A nanobody against a Pseudomonas HigA antidote protein

The binder covers a surface made of the target's N-terminal loop, the helix that follows it, and a helical stretch later in the chain. The target is an addiction module antidote protein of the HigA family from Pseudomonas, and the binder is a nanobody (VHH). All structures and outcomes here are computed rather than measured, so the binding effects could be mistaken.

Target sequence: MIKNGMPPIHPGEILRGEFLVPLQTDTIAFAERLGVPAATVEAVVNERAPVTPELASKLAAHFKTSEGFWLSLQATCDERVAAVAQQAAETKPACGLKQ

Starting binder: QVQLQESGGGLVQAGGSLRLSCAASERLDDNYIIGWFRQGPGKEREFAAAIAWVGGRTYYADSVKGRFTISRDNDKNTVYLQMNSLKPDDTAVYYCAAQQFFYSRYRYRPEAYDYWGQGTQVTVSS

Backbone model:
Amino acid sequence: MIKNGMPPIHPGEILRGEFLVPLQTDTIAFAERLGVPAATVEAVVNERAPVTPELASKLAAHFKTSEGFWLSLQATCDERVAAVAQQAAETKPACGLKQ
Amino acid sequence: QVQLQESGGGLVQAGGSLRLSCAASERLDDNYIIGWFRQGPGKEREFAAAIAWVGGRTYYADSVKGRFTISRDNDKNTVYLQMNSLKPDDTAVYYCAAQQFFYSRYRYRPEAYDYWGQGTQVTVSS
Repeated sequence: MIKNGMPPIHPGEILRGEFLVPLQTDTIAFAERLGVPAATVEAVVNERAPVTPELASKLAAHFKTSEGFWLSLQATCDERVAAVAQQAAETKPACGLKQ
Repeated sequence: QVQLQESGGGLVQAGGSLRLSCAASERLDDNYIIGWFRQGPGKEREFAAAIAWVGGRTYYADSVKGRFTISRDNDKNTVYLQMNSLKPDDTAVYYCAAQQFFYSRYRYRPEAYDYWGQGTQVTVSS
């Protein structure tokens, strides 16, 4: 369901805009600290891939959030993308679901 | 469902201070952003400040930056708005609001907030 004309927000926007950019964190260095391939982080921050449960666990540990925070961002994005598609009668990727 | 209760409003002279409180009825999780909005006489409701529950990051409207401080007490499920150097233009009903879906980009939009308090009047005399 689209909320008051506000398009869905991908978890990658939150990771990039609320965590990495304010901390001036390089994505390659961040991925190394997280123990994941840099391509994995890049795909998420560019909104091309979802936050998986495995990535959510690592993000939670690194940023001292709950795992549920990241999982809920992804679930909300998925739900809202589906709602937009139902209203528009066409499906267009707006959230980085698996390709 | 979260219920919000504001307190701390009142009458104060220009240059004075007030501290508003917003108590939440249940423990807030990391998804929440708590915001303060205000509506002055003959004006539209406008964003004043917000705090993200995760990490405690704060956001301010330019009109209050440097004078207002938003903070939280996780143990009491309470958000505070410390308002210093008050001006007559700060006279408004102040509303506490919560969004449960972490729409930080839309923190300044009332439409992003799912739960609202009843409001508390702040009056700043010259």

Numbering is sequential along each chain, not by an antibody scheme, and every mutation is in the binder. At the start, CDR1 lies against target S66, F69 and S72, while CDR2 meets target E18, P22, T65 and F69. CDR3 covers the N-terminal loop and parts of both helical stretches. The starting binder is the first to serve as the best design so far.

Candidate 1. F to L at position 102, in CDR3, is predicted to disfavor binding. Binder F102 packs against target I14, F69 and L73, and with leucine the complex has no reliable pose. Leucine is also hydrophobic, so the ring's size or flat shape may be what suits this patch. The starting binder stays.

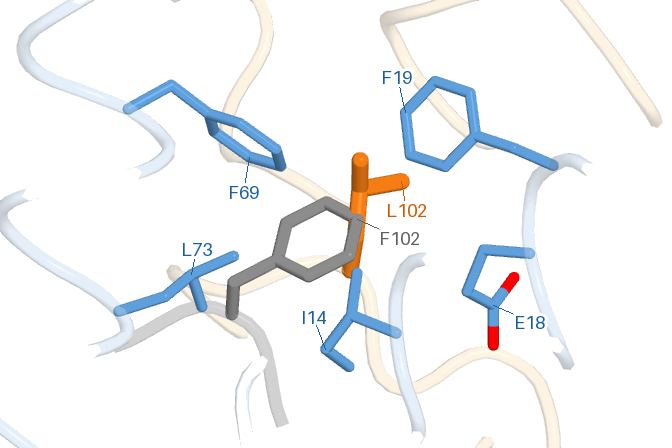
Close-up of F to L at position 102 near target I14, F69 and L73, with the old side chain gray, the new one orange and target residues blue. In every panel, a dashed line is a polar contact in that particular model; the discussion ignores those that don't recur across predictions.

Candidate 2. With D to Q at position 30, R to S at 57 and Y to T at 106, the binder is predicted to associate far less readily. Binder D30 hydrogen-bonds to target S66, R57 forms a salt bridge with target E18, and Y106 rests on target M6 and I9. All three CDRs change at once and no dependable pose emerges, so the loss cannot be assigned to one mutation.

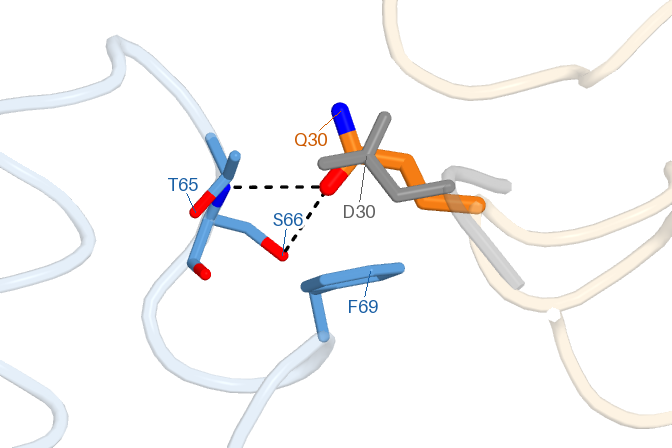
Close-up of D to Q at position 30 with target T65, S66 and F69.

Candidate 3. Consider V to I at position 54, Y to R at 103 and D to E at 114. Predicted affinity is lowered. Binder I54 keeps valine's contacts with target T65 and F69. Binder R103 loses tyrosine's hydrogen bond to target R80 and lies against I9 and I14, while position 114 trades its salt bridge with target K3 for one with R80. The pose shifts. Added positive charge near target R80 may be unwelcome, though this candidate does not isolate it.

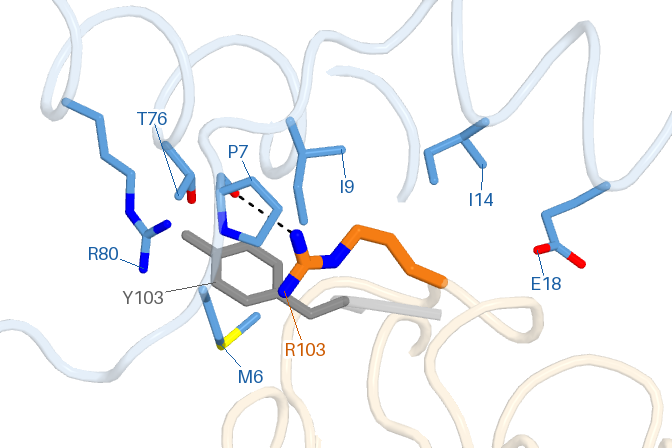
Close-up of Y to R at position 103 with target I9, I14 and R80.

Candidate 4. For N to L at position 31, in CDR1, predicted affinity goes up. Asparagine hydrogen-bonds to target S72, whereas leucine packs against F69, S72 and L73. Covering this largely nonpolar helix face appears to be worth more than the hydrogen bond, even though binder F102 lets go of target L73. This becomes the best design so far.

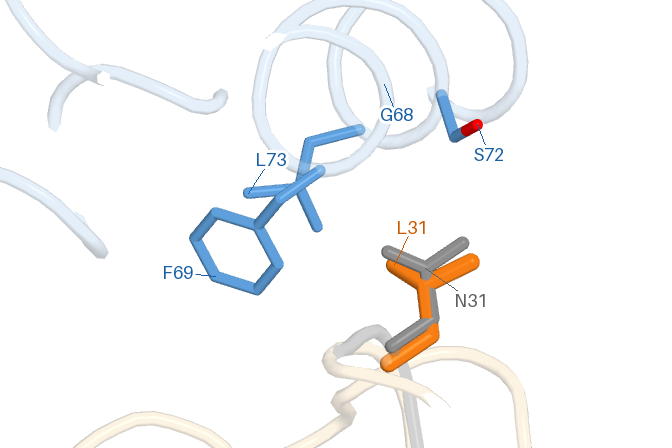
Close-up of N to L at position 31 with target F69, S72 and L73.

Candidate 5. Y to H at position 106, in CDR3, is called far worse in the prediction. Tyrosine spans target M6 and I9, but histidine reaches only M6, and binder E111 loses its hold on target N4. The smaller, more polar ring probably covers this hydrophobic part of the loop poorly. Y106 stays.

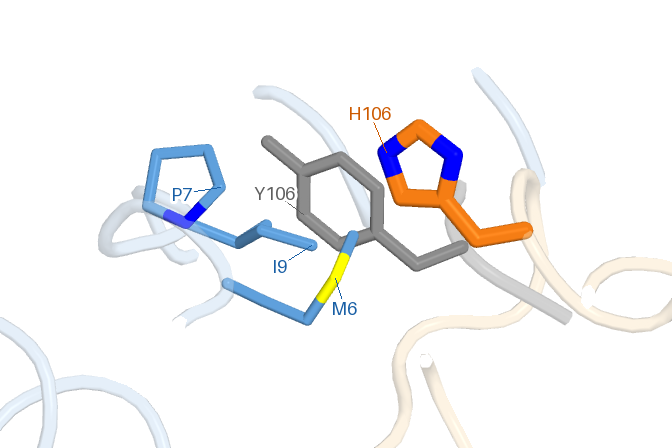
Close-up of Y to H at position 106 with target M6, P7 and I9.

Candidate 6. The model says R to Y at position 57, in CDR2, greatly weakens the interface. In the best design so far, arginine pairs with target E18, hydrogen-bonds to the G17 backbone and lies against P22. Tyrosine exchanges all this for packing on target F19, and binder D30 loses its bond to the target S66 backbone. A bulky neutral ring seems a poor match for this acidic site.

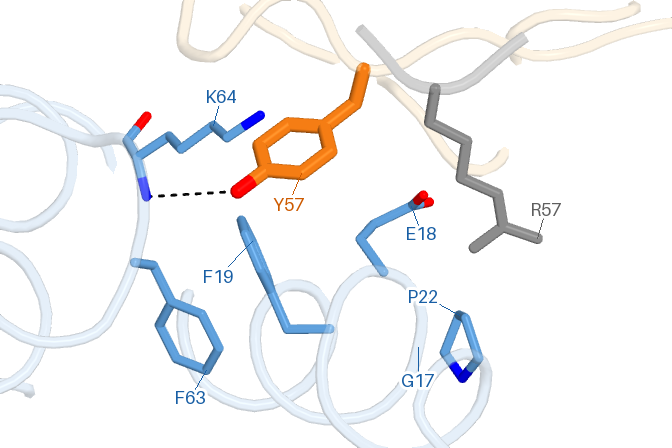
Close-up of R to Y at position 57 with target G17, E18, F19 and P22.

Candidate 7. Together, R to S at position 57, Y to E at 103 and D to E at 114 are predicted to favor binding. Binder S57 only grazes target E18, and E114 keeps the salt bridge to target K3. Binder E103 gives up packing on target M6 but forms salt bridges with K3 and R80. Binder Y106 and R109 also gain hydrogen bonds to the backbone of target P7 and G5, respectively. The new charge pairing is a plausible cause, but the mutations arrive together, and all three are carried forward.

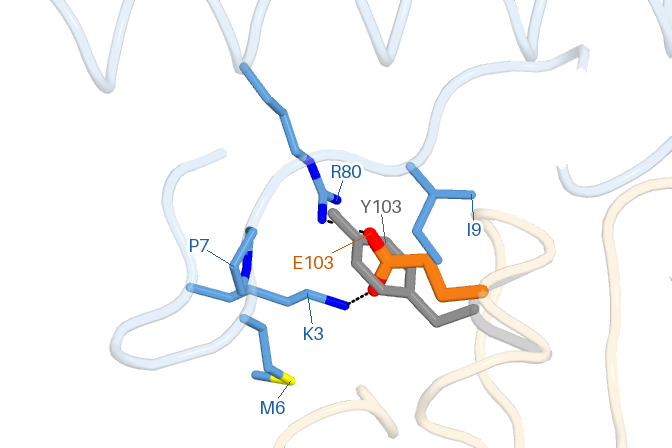
Close-up of Y to E at position 103 with target K3, I9 and R80.

Candidate 8. With S to R at position 57, the binder is predicted to associate more readily. Arginine regains the salt bridge to target E18, the hydrogen bond to G17 and the packing on P22. The previous gain therefore seems to have come despite the serine, which is too short for these contacts. The best design so far now carries L31, E103 and E114, with R57 restored.

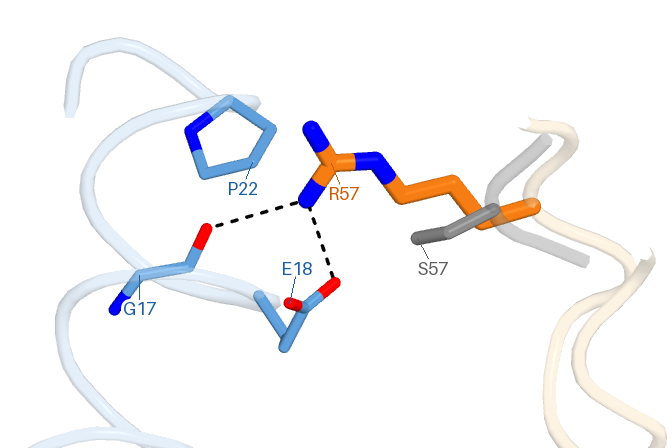
Close-up of S to R at position 57 with target G17, E18 and P22.

Candidate 9. Consider E to Y at position 103. Predicted affinity is sharply lowered. Tyrosine packs against target M6 and I9 but cannot form the salt bridges to K3 and R80, and binder Y106 loses its bond to target P7. This single reversal isolates position 103 and suggests that a negative charge between these basic residues matters more than an aromatic ring. E103 stays.

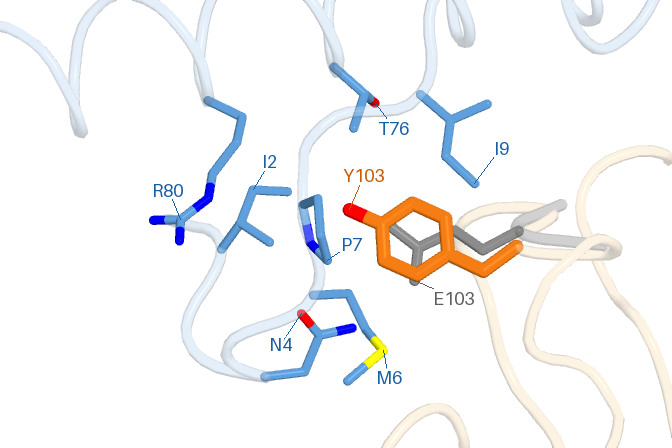
Close-up of E to Y at position 103 with target M6, I9 and R80.

Candidate 10. For S to G at position 104, in CDR3, predicted affinity goes down steeply. Serine hydrogen-bonds to target E18, which glycine merely brushes. The pose shifts, and binder Y59 stops packing on the same glutamate. The small hydroxyl likely helps fix the loop against E18, and glycine may add unhelpful flexibility.

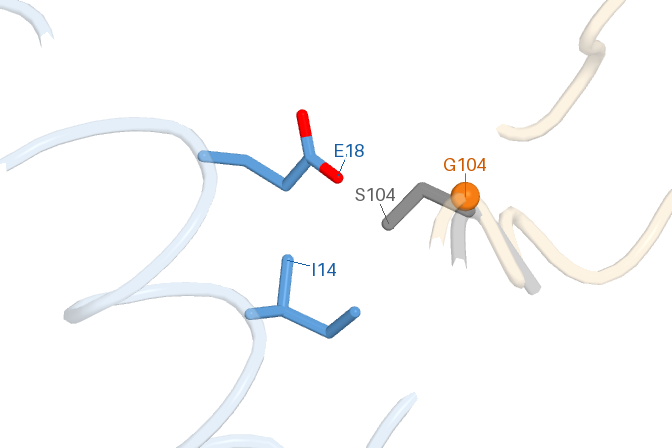
Close-up of S to G at position 104 with target I14 and E18.

Candidate 11. Y to V at position 106, R to K at 109 and A to L at 112 are called far worse in the prediction. The original residues hold the target's N-terminal loop at K3, G5, M6, P7 and I9, and none of the replacements keeps a lasting contact. The pose moves, with binder F101 taking F102's place on target I14 and F69. Losing the loop probably explains the drop, but each mutation's share is unknown.

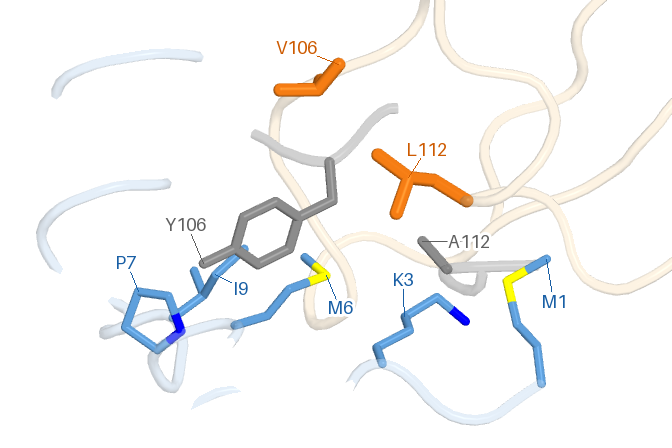
Close-up of Y to V at position 106 and A to L at 112 with target K3, M6, P7 and I9.

Candidate 12. The model says F to Y at position 101, F to M at 102 and E to M at 114 greatly weaken the interface. Before the change, binder F101 rests on target T76, F102 on target I14, E18 and F69, and E114 pairs with target K3. Afterward, the binder cannot be placed with confidence. Losing the ring at 102 echoes candidate 1, although a charge is removed here too.

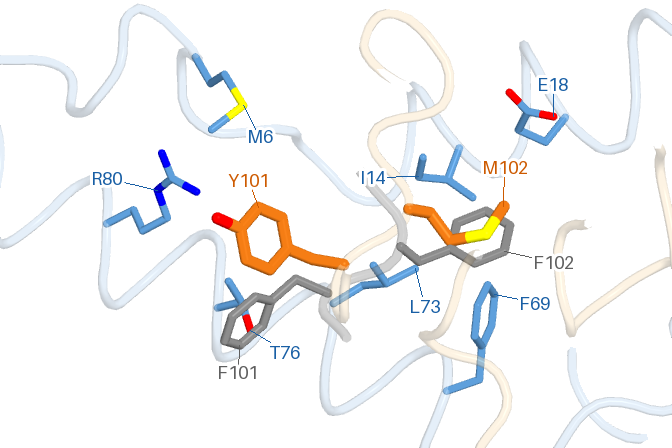
Close-up of F to M at position 102 and F to Y at 101 with target I14, F69 and T76.

Candidate 13. E to R at position 103 is predicted to disfavor binding strongly. Glutamate's site between target K3 and R80 now receives a positive charge, and no trustworthy pose results. Repulsion is the likely reason, consistent with candidates 3 and 9.

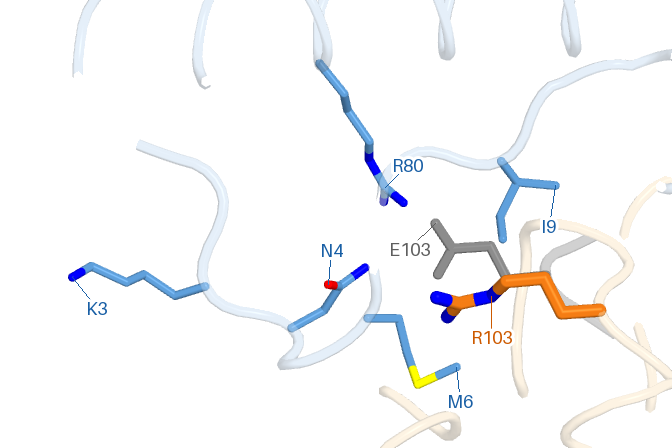
Close-up of E to R at position 103 with target K3, I9 and R80.

Candidate 14. With D to F at position 30, in CDR1, the binder is predicted to associate far less readily. Aspartate hydrogen-bonds to the side chain and backbone of target S66 and touches F69. The variant's pose is uncertain, but phenylalanine's side chain cannot make those bonds. Unlike neighboring position 31, this site appears to need a short polar acceptor.

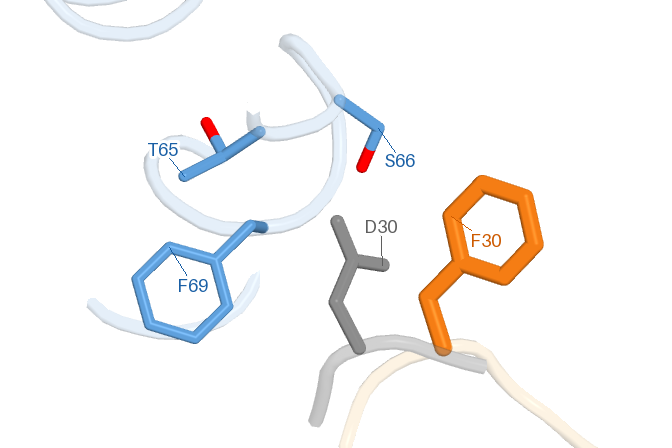
Close-up of D to F at position 30 with target T65, S66 and F69, the variant laid onto the earlier design's pose.

Candidate 15. Consider D to L at position 30, L to S at 31 and E to G at 114. Predicted affinity is greatly lowered. These mutations remove the side chains that bond to target S66, cover F69 and L73, and pair with K3. The model settles on no clear pose, and any of these losses could contribute.

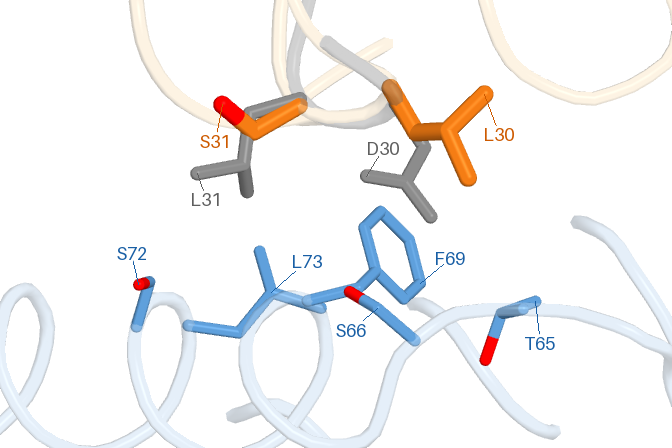
Close-up of D to L at position 30 and L to S at 31 with target S66, F69, S72 and L73.

Candidate 16. For F to Y at position 102, E to F at 103 and R to E at 109, predicted affinity goes far down. Binder Y102 leaves target I14 and F69 to F101, instead touching target T76 and bonding to the M1 backbone. Binder F103 packs on target K3 and M6 without salt bridges, and E109 loses the bond to target G5 and hardly reaches M6. The lost charge at 103 fits candidate 9, but the effects cannot be separated.

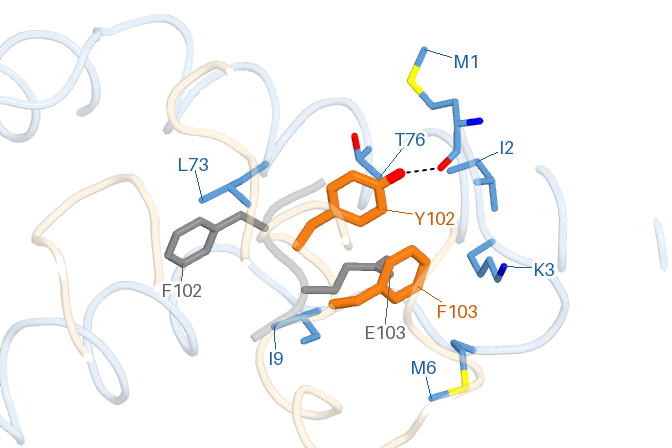
Close-up of F to Y at position 102 and E to F at 103 with target M1, K3, M6 and T76.

Candidate 17. L to Q at position 31, S to A at 104 and R to S at 109 are called far worse in the prediction. A polar side chain replaces the leucine on target F69 and L73, the hydroxyl for target E18 disappears, and so does the long side chain reaching target G5 and M6. With no credible pose, the cause cannot be narrowed further.

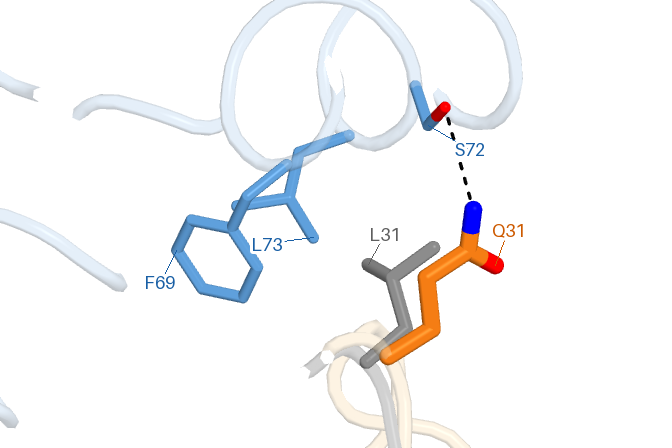
Close-up of L to Q at position 31 with target F69, S72 and L73.

Candidate 18. The model says Y to T at position 106 greatly weakens the interface. Tyrosine covers target M6 and I9 and bonds to the P7 backbone, while threonine makes no stable contact. The pose shifts, and binder F101 again replaces F102 on target I14 and F69. Taken with the histidine and valine variants, this suggests that tyrosine's reach and broad ring help hold CDR3 in place.

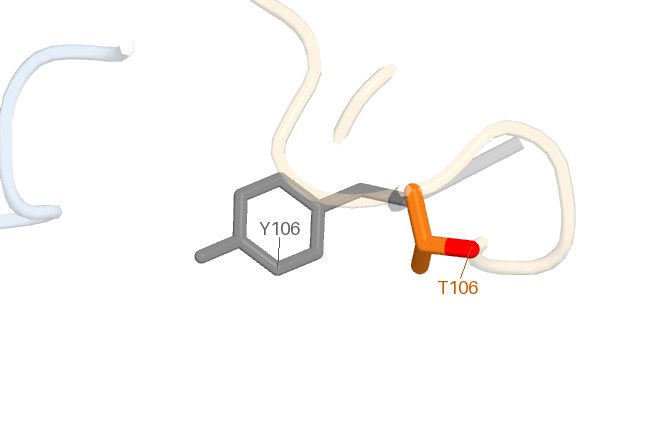
Close-up of Y to T at position 106, with the old binder laid onto the new pose and no target residue near enough to be drawn.

The best design overall is candidate 8, which differs from the start by N to L at position 31, Y to E at 103 and D to E at 114. It is predicted to bind far better than the starting binder, and its modelled interface is confident.

Final binder: QVQLQESGGGLVQAGGSLRLSCAASERLDDLYIIGWFRQGPGKEREFAAAIAWVGGRTYYADSVKGRFTISRDNDKNTVYLQMNSLKPDDTAVYYCAAQQFFESRYRYRPEAYEYWGQGTQVTVSS

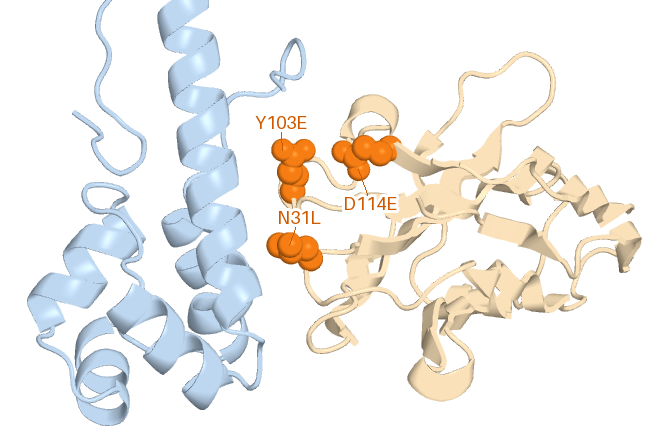
The whole final complex, with the target pale blue, the binder pale orange and the side chains that differ from the start as orange spheres.

The predictions favor a binder that matches the charges on this surface. The target's basic K3 and R80 call for an acidic side chain at binder position 103. Binder E114 also pairs with target K3, though its advantage over aspartate is not established. Around the target's acidic E18, the predictions favor arginine at 57 and the small hydroxyl of serine at 104. Binder Y59 also bonds to target E18 and R105 pairs with target E13, but neither is tested by mutation.

On the nonpolar patches, the predictions favor leucine at 31 against target F69 and L73, phenylalanine at 102 against target I14 and F69, and tyrosine at 106 across target M6 and I9. Aspartate at 30 suits the hydrogen-bond donors of target S66. Binder R109 supports the hold on the N-terminal loop, although it is only ever changed alongside other residues.

The changes to avoid, according to the predictions, are a positive charge or an aromatic ring at 103, smaller side chains at 102 or 106, glycine at 104, a bulky hydrophobe at 30, and giving up the arginine at 57.